Supplementary note: serial mutation of an antibody Fv against a DUF3263 domain-containing protein

The target was a DUF3263 domain-containing protein from Antrihabitans, possibly one domain of a longer chain. The binder was an antibody Fv, with residues numbered sequentially along each chain. All structures were modelled, and whether a mutation helped or hurt binding was likewise computed, never measured.

Target sequence: MKNPENTSRLMLDFACSWRRFGGGPDEDIMVRFGLTAPEYFSRLEGIVKAGHHNLDEQTATEILKVCRRRLWTYRTGHDSLRAPA

Starting design, heavy and light chains: VH: QVQLQQSGPGLVKPSQTLSLTCGISGDSISSSDSILNWLRQSPSRGLEWLGRTQYRGRWYNDYAVSMKSRITINPDTSRNQFSLQLNSVTPEDTAVYYCARWSFDPSSEEEGETEVWGRGTLVTVSS VL: QSVLTQPPSASGTPGQRVTISCSGSSSNIGLAMTNWYQQVPGKPPKLLIYYNKKRPSGVSDRFSGSKSGTSASLAISGLQSEDEADYYCEAWDRSLKEKVFGGGTKLTVL

Predicted structure:
């Protein structure tokens, strides 16, 4: 992570692309960012909450919901095989 | 406000089945994104997660590996309760048993996670 | 014993900063998130820290959590007598497919 602003922008771009598809696979996140998925979503949530981004309100809200859902799954061991009803 | 009420006998003889029930008030046990857990705590082993049940169109159960051969957790939607059965108990199963509900609400603008625990039930396994 | 390893006891005087360690593995703390519970005698455990460092509503900012590699730490600043309790770390273990706890740390306020 040589440039924090560039890394944050790349994380936001990835988040935008995946916001309606569960937030992105763990392996892609590791390859792109060198972060475990829980660490990625924790940092992403912080970036979006800080408000120093150019996202519209709906996109920011969608990304935050994805972050909270993914963090819940890592905390609880909620398996992705258990899709919502 | 969600609350949990535990019930069940406090004394069980070795080789018998331990049965406990946890009632939920303030919400349905089949609410999405909630997980219904049984745990126990003893001086020798500390706090242990025993297993859970969860409704996602149907009920899914997960049990700790050490407990799989003896444990059953059953939801009862008509009574808004979920139960623990632990077969073939020994004195090593003496503990305070807890039920707990862990829930997530992604639509909440406040903190979207809550944990509610029952008060605990001391179960002694003794001849 | 416990999948997660904690010191059995810790102590401090009022106003002091105390840390409690939690040592795990790549299958739990390393890949998942660490949570912390406070248990006052006679009561059930209460969630104190989740997602490594978040505090639920109503938990003082004197409590902070951190994670490095396969280890986690709970810090309590401005120690108060009501902080005297047992503290447990917890994480999901992907290999065991179960929730695992530390053995607990009894904190004494002198």
């Amino acid at each position: 992570m040589k440039n924090p602003e560039n890394t944050s922008r790349l994380m936001l771009d990835f988040a935008c692309s995946w916001r309606r598809f569960g937030g992105g696979p763990d392996e892609d996140i590791m390859v792109r960012f060198g972060l475990t998925a829980p660490e990625y979503f924790s940092r992403l949530e912080g970036i979006v909450k800080a408000g120093h981004h150019n996202l519209d309100e709906q996109t920011a809200t969608e990304i935050l919901k994805v972050c909270r859902r993914r963090l819940w799954t890592y905390r609880t061991g909620h398996d992705s095989l258990r899709a919502p009803a | 406000q969600v609350q949990l009420q535990q019930s069940g006998p406090g004394l069980v003889k070795p080789s018998q089945t331990l049965s406990l029930t946890c009632g939920i008030s303030g919400d349905s046990i089949s609410s999405s994104d909630s997980i219904l857990n049984w745990l126990r705590q003893s001086p020798s082993r500390g706090l242990e997660w025993l297993g859970r049940t969860q409704y996602r169109g149907r009920w899914y159960n997960d049990y700790a590996v050490s407990m799989k051969s003896r444990i059953t957790i059953n939801p009862d939607t008509s009574r808004n309760q979920f139960s623990l059965q632990l077969n073939s108990v020994t004195p090593e199963d003496t503990a305070v048993y807890y039920c707990a509900r862990w829930s997530f609400d992604p639509s909440s603008e406040e903190e979207g996670e809550t944990e509610v625990w029952g008060r605990g039930t001391l179960v002694t396994v003794s001849s | 014993q416990s999948v997660l390893t904690q010191p059995p006891s810790a102590s401090g005087t009022p106003g002091q900063r105390v840390t409690i360690s939690c040592s795990g593995s790549s299958s739990n703390i390393g890949l998942a998130m660490t949570n912390w519970y406070q248990q006052v005698p006679g009561k059930p455990p209460k969630l104190l820290i989740y997602y490594n460092k978040k505090r639920p509503s109503g938990v003082s900012d004197r409590f902070s959590g951190s994670k490095s590699g396969t280890s986690a730490s709970l810090a309590i600043s401005g120690l108060q007598s009501e902080d005297e309790a047992d503290y447990y770390c917890e994480a999901w273990d992907r290999s065991l497919k179960e929730k695992v706890f530390g053995g607990g740390t009894k904190l004494t306020v002198l």

The starting design was modelled against a mostly helical target surface rich in arginine and lysine. On the heavy chain, D33 formed a salt bridge with target R69, E113 and E115 did so with R75, and F104 packed against R68, R69 and W72. R52 hydrogen bonded to the backbone of T76. On the light chain, M33 contacted P38 and L71, Y51 lay over L71, W72 and R75, W92 covered T76 and G77, and K54 paired with E45. This was the first working design. Each trial changed two residues, so an outcome belongs to the pair.

Trial 1 combined heavy I35D, in CDR-H1, with light A32Y, in CDR-L1. The double mutant scored above the starting design and became the working design. Heavy I35 had packed on target W72 and T76, whereas D35 kept only T76. Light A32 had made little contact, while Y32 packed on Y74. The larger aromatic side chain probably helped by covering more of the target, though the pair leaves its share unresolved.

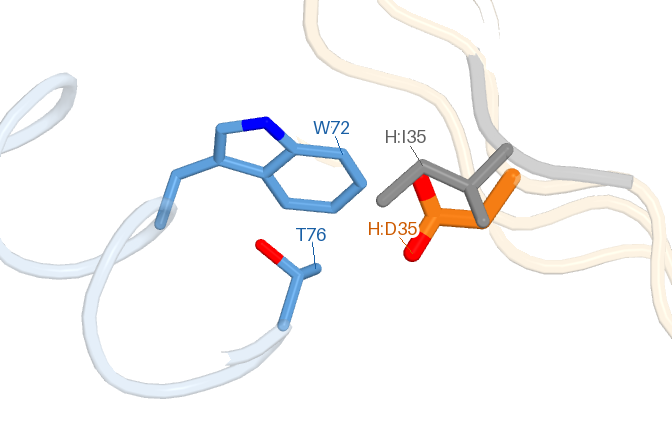
Close-up of heavy I35D with target residues W72 and T76; the old side chain is gray, the new one orange and the target blue. Throughout, dashed lines are the polar contacts of just the one model drawn; only those that persist from model to model count as bonds in the text.

Trial 2 paired heavy Q54Y, in CDR-H2, with light M33L, in CDR-L1. The new version was predicted to bind more tightly than the working design and replaced it. Y54 kept the hydrogen bond Q54 had made to target R82 and added packing on H78. Light L33 touched P38, L71 and Y74, and its backbone hydrogen bonded to that of Y74. Heavy D35 now hydrogen bonded to H78. Added nonpolar and aromatic contact is a plausible reason for the gain.

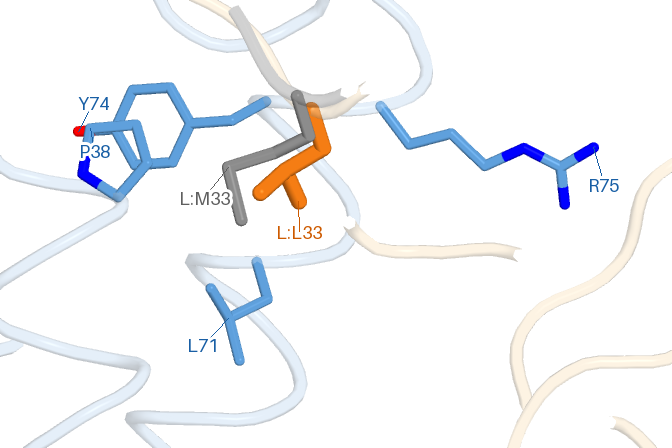
Close-up of light M33L with target residues P38, L71, Y74 and R75.

Trial 3 introduced heavy E113Y, in CDR-H3, and light Y32A, in CDR-L1. This pair was a poorer predicted binder, so the working design stood. E113 had packed on target W72 and formed a salt bridge with R75; Y113 touched both residues but offered only a hydrogen bond to R75. Light A32 lost the packing on Y74 and D79 and the hydrogen bond to D79. Loss of a negative charge beside an arginine, along with loss of an aromatic ring, likely contributed.

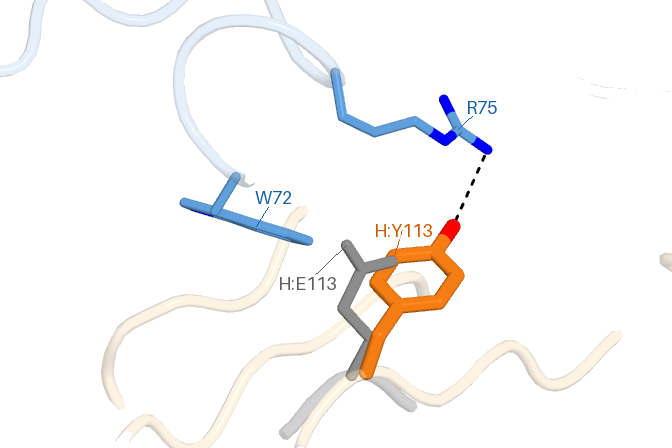
Close-up of heavy E113Y with target residues W72 and R75.

Trial 4 joined heavy S108Q, in CDR-H3, to light W92E, in CDR-L3. It scored below the working design, which was retained. Neither S108 nor Q108 made more than slight contact with target R68. Light W92 had packed on T76, G77 and L81; E92 reached R75, T76 and G77 but lost L81. The smaller, charged side chain was probably a poor substitute for the broad indole on this patch, even with an arginine nearby.

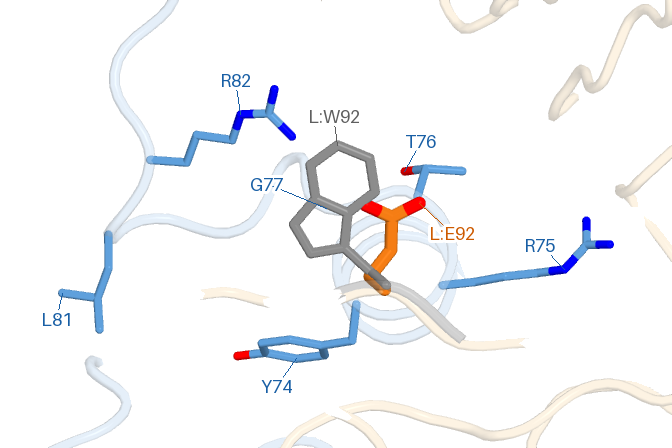
Close-up of light W92E with target residues Y74, R75, T76, G77, L81 and R82.

Trial 5 brought together heavy D35N, in CDR-H1, and heavy F104W, in CDR-H3. The result was predicted to bind much more weakly, and the working design was unchanged. N35 preserved the hydrogen bond to target H78 but not the packing on it, while W104 still packed on R68, R69 and W72. These modest contact changes do not explain so large a drop; losing the negative charge at position 35 may have played a part.

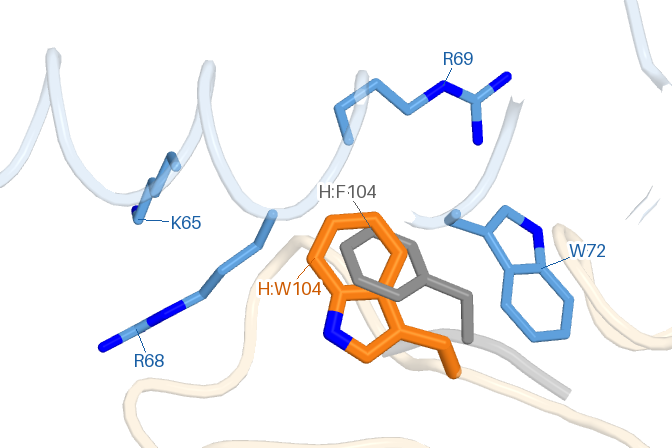
Close-up of heavy F104W with target residues K65, R68, R69 and W72.

Trial 6 tested heavy Y54L, in CDR-H2, with heavy P106R, in CDR-H3. The double mutant was a poorer predicted binder and was not carried forward. Y54 had packed on target H78 and hydrogen bonded to R82; L54 retained the packing but could not make the hydrogen bond. R106, like P106, touched the target only lightly. Leucine's lack of a polar group may account for some of the loss, as may another positive charge near a basic surface.

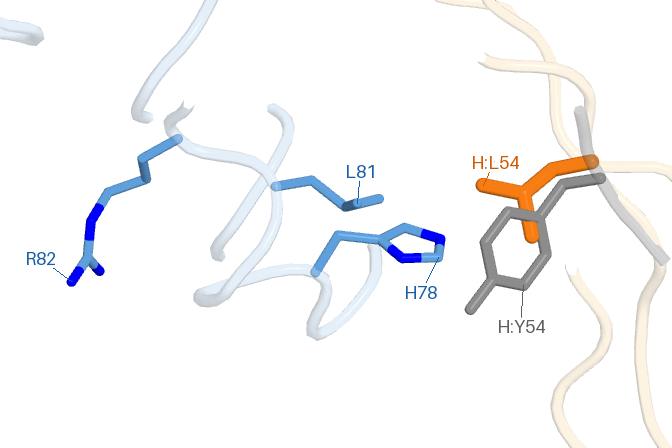
Close-up of heavy Y54L with target residues H78, L81 and R82.

Trial 7 combined heavy D35N, in CDR-H1, with light W92Q, in CDR-L3. This version scored far below the working design, which remained in place. N35 was left with slight contacts to target W72, T76 and H78, without the hydrogen bond to H78. Light Q92 packed only on G77, where W92 had also covered T76 and L81, and light L33 lost its contacts with L71 and Y74. The smaller, uncharged replacements probably gave up both charge and buried surface.

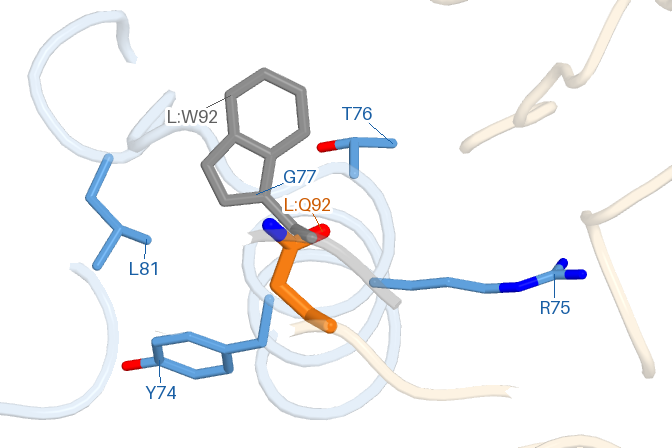
Close-up of light W92Q with target residues Y74, R75, T76, G77 and L81.

Trial 8 put together heavy S107D, in CDR-H3, and light N35G, in CDR-L1. The pair was a better predicted binder and became the new working design. S107 had no steady target contact, whereas D107 formed a salt bridge with target K65. Light N35 had packed on R75, and G35 gave that up. The backbone of heavy E109 also gained a hydrogen bond to K49. The new pairing of opposite charges is the likeliest source of the gain.

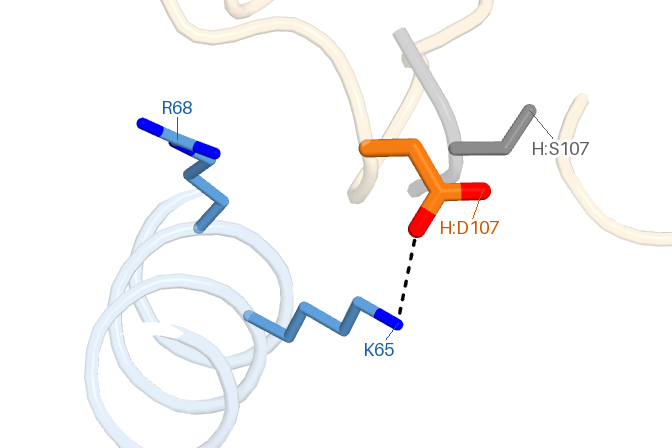
Close-up of heavy S107D with target residues K65 and R68.

Trial 9 carried heavy R52W, in CDR-H2, and light Y50R, in the framework. It was predicted to bind more weakly than the working design, which was kept. R52 had hydrogen bonded to the backbone of target T76 and packed on H78; W52 packed on T76, H78 and L81 without that hydrogen bond. Light R50 stayed at the margin near R75, as Y50 had. Heavy E113 lost its salt bridge with R75, so the extra aromatic contact probably did not repay the lost polar ones.

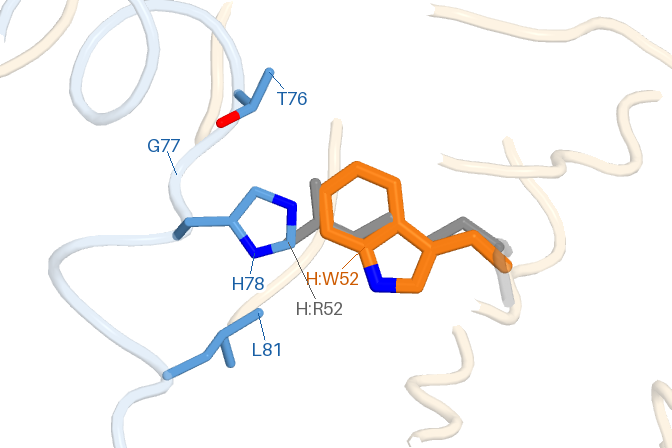
Close-up of heavy R52W with target residues T76, G77, H78 and L81.

Trial 10 united heavy S108G, in CDR-H3, with light N52D, in CDR-L2. The score was about level with the working design, which was not replaced. The backbone of S108 had hydrogen bonded to target R68, while G108 made only slight contact. Neither N52 nor D52 had a steady contact. Heavy E109 lost its backbone hydrogen bond to K49, but heavy E111 gained a salt bridge with that lysine, which may have offset the loss.

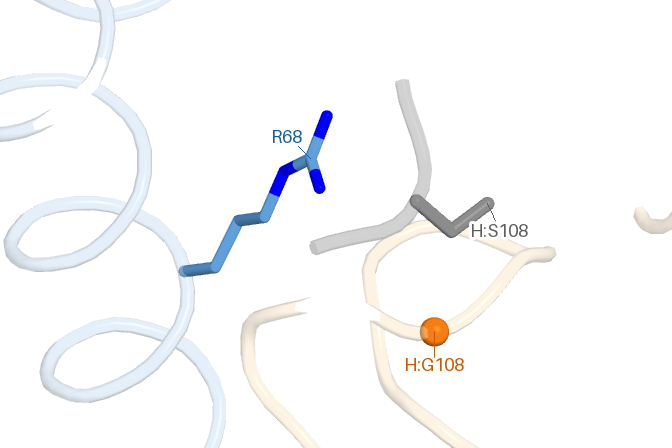
Close-up of heavy S108G with target residue R68.

Trial 11 changed heavy E109M, in CDR-H3, and light Y51L, in CDR-L2. The double mutant scored below the working design and was set aside. The backbone of E109 had hydrogen bonded to target K49; M109 instead packed on L64, with its backbone bonded to R68. Light Y51 had packed on L71 and R75, but L51 kept only L71. The smaller, nonaromatic side chain probably covered the arginine less well.

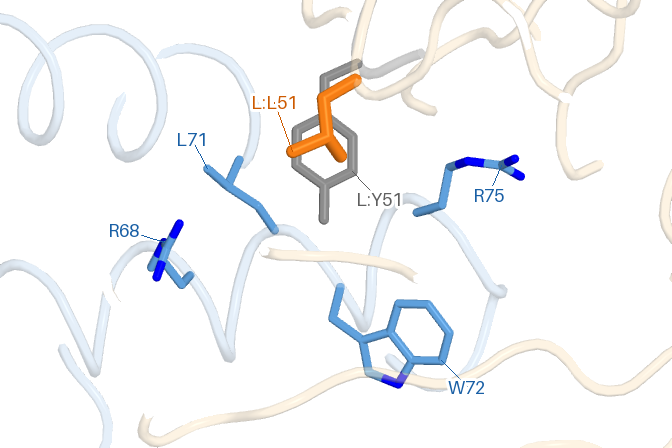
Close-up of light Y51L with target residues R68, L71, W72 and R75.

Trial 12 made heavy Y54H, in CDR-H2, and light L31K, in CDR-L1. Its predicted binding was much the same as before, and the working design stayed. Y54 had packed on target H78 and L81, while H54 held H78 alone. Light L31 and K31 both sat at the edge of the interface. Heavy R52 gained a hydrogen bond to H78, which may have balanced the smaller ring at position 54.

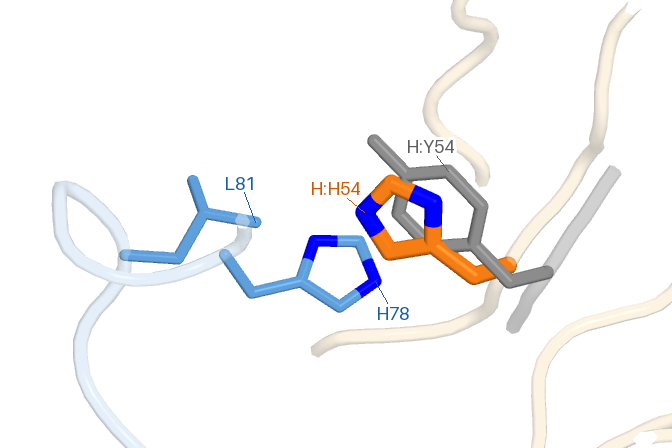
Close-up of heavy Y54H with target residues H78 and L81.

Trial 13 altered two CDR-H3 residues, heavy F104L and heavy D107Q. The outcome was close to even, so nothing was carried forward. F104 had packed on target R68, R69 and W72; L104 kept R69 and W72. Q107 lost the salt bridge D107 had made with K65 and made only slight contact. Heavy P106 gained packing on R69, but the contacts do not clearly show why the score held.

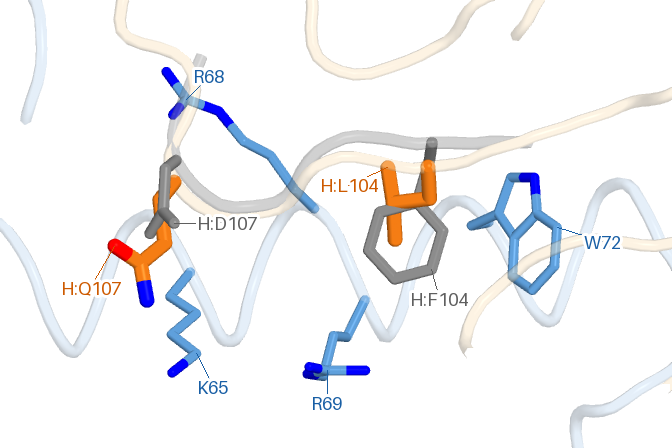
Close-up of heavy F104L and D107Q with target residues K65, R68, R69 and W72.

Trial 14 coupled heavy F104Y, in CDR-H3, with light L33V, in CDR-L1. It was neither a clearly better nor a clearly poorer predicted binder, and the working design remained. Y104 retained the packing on target R68, R69 and W72 and added a hydrogen bond to the backbone of R69. Light V33 packed on Y74 and R75 but lost P38, L71 and the backbone pairing with Y74. The tyrosine's added polar contact may have compensated for the smaller valine.

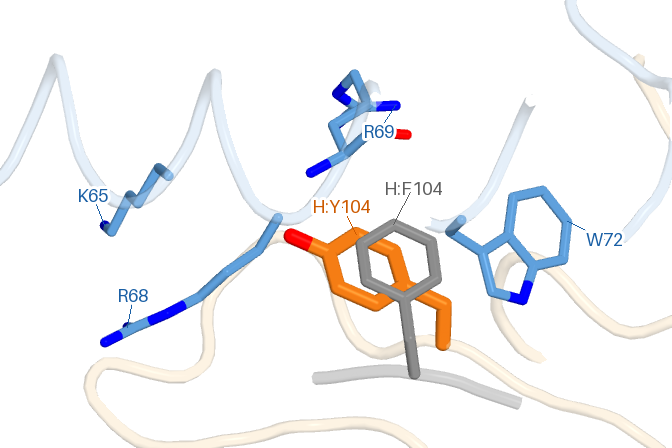
Close-up of heavy F104Y with target residues K65, R68, R69 and W72.

Trial 15 included heavy S103G and heavy F104L, both in CDR-H3. Predicted binding was again about equal, leaving the working design as it was. S103 and G103 each lay lightly against target W72, and L104 packed on the same R68, R69 and W72 as F104. Both side chains are nonpolar, which fits the small effect.

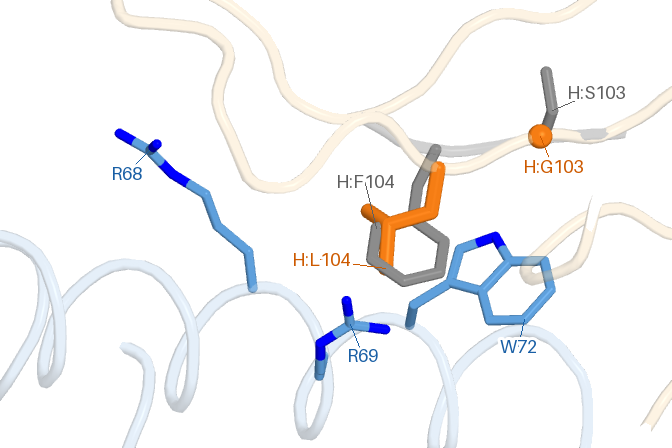
Close-up of heavy F104L and S103G with target residues R68, R69 and W72.

Trial 16 replaced two light-chain residues, L33I in CDR-L1 and Y51W in CDR-L2. The pair was predicted to bind more weakly, and the working design held. I33 still packed on target P38, L71 and Y74 and added R75, but its backbone hydrogen bond to Y74 was gone. W51 packed on R68 as well as L71 and R75. More contact did not mean a better score here, and the contacts give no clear reason beyond the lost hydrogen bond.

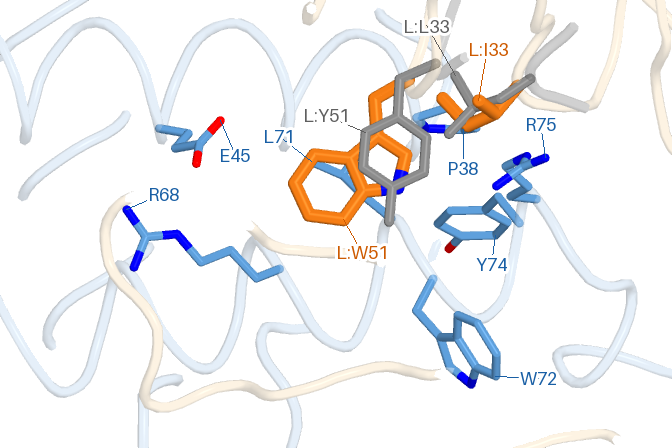
Close-up of light L33I and Y51W with target residues P38, E45, R68, L71, W72, Y74 and R75.

Trial 17 featured heavy R52T, in CDR-H2, and heavy S108E, in CDR-H3. This double mutant scored far below the working design and was rejected. T52 had no steady contact, losing both the hydrogen bond to the backbone of target T76 and the packing on H78. E108 lost the backbone hydrogen bond to R68. Threonine was probably too short to replace the arginine.

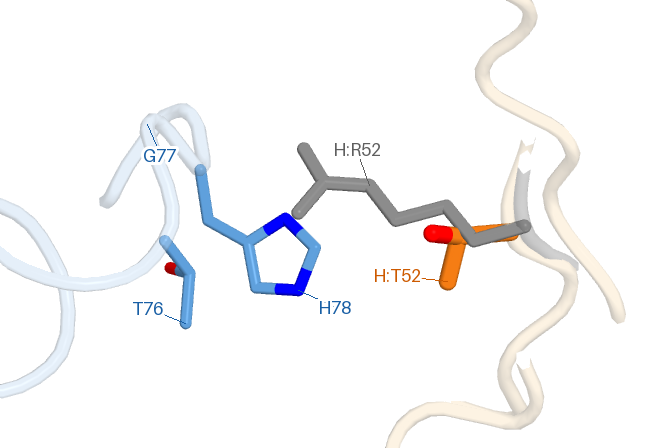
Close-up of heavy R52T with target residues T76, G77 and H78.

The overall best was therefore the design from trial 8, carrying heavy I35D, Q54Y and S107D and light A32Y, M33L and N35G. It scored far above the starting design, and its modelled interface is held with moderate confidence.

Final design, heavy and light chains: VH: QVQLQQSGPGLVKPSQTLSLTCGISGDSISSSDSDLNWLRQSPSRGLEWLGRTYYRGRWYNDYAVSMKSRITINPDTSRNQFSLQLNSVTPEDTAVYYCARWSFDPDSEEEGETEVWGRGTLVTVSS VL: QSVLTQPPSASGTPGQRVTISCSGSSSNIGLYLTGWYQQVPGKPPKLLIYYNKKRPSGVSDRFSGSKSGTSASLAISGLQSEDEADYYCEAWDRSLKEKVFGGGTKLTVL

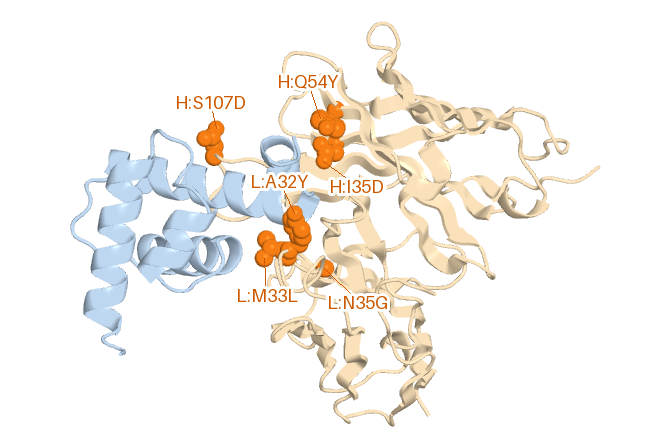
The whole final complex, with the target pale blue, the binder pale orange and the side chains that differ from the start shown as orange spheres.

Taken together, the predictions favor a binder that answers this basic surface with acidic side chains. In the final model, heavy D33 pairs with target R69, D107 with K65, and E113 and E115 with R75. Aspartate also appears to suit heavy position 35, since both pairs containing D35N fell far behind. D107 looks helpful but not indispensable, because D107Q came out level alongside F104L. The target's own acidic residue, E45, is met by light K54.

Between the charges, the surface favors nonpolar and aromatic cover. Light L33 suits P38, L71 and Y74, and light Y32 suits Y74 and D79. Light Y51 and W92 seem best kept, as every pair that changed either one scored lower. Heavy 104 needs a nonpolar or aromatic side chain but tolerates some variety: leucine and tyrosine held level, while tryptophan appeared only in a much weaker pair. At heavy 54, tyrosine did well and histidine held level, whereas leucine came with a loss.

Heavy R52 is the exception to the preference for acid: its side chain reaches the T76 backbone and H78, and the pairs with tryptophan or threonine there both scored lower. The changes to avoid are those that remove acids facing the arginines and lysines, shrink light W92, or replace heavy R52. Because every trial changed two residues, these remain leanings for each position, not settled rules.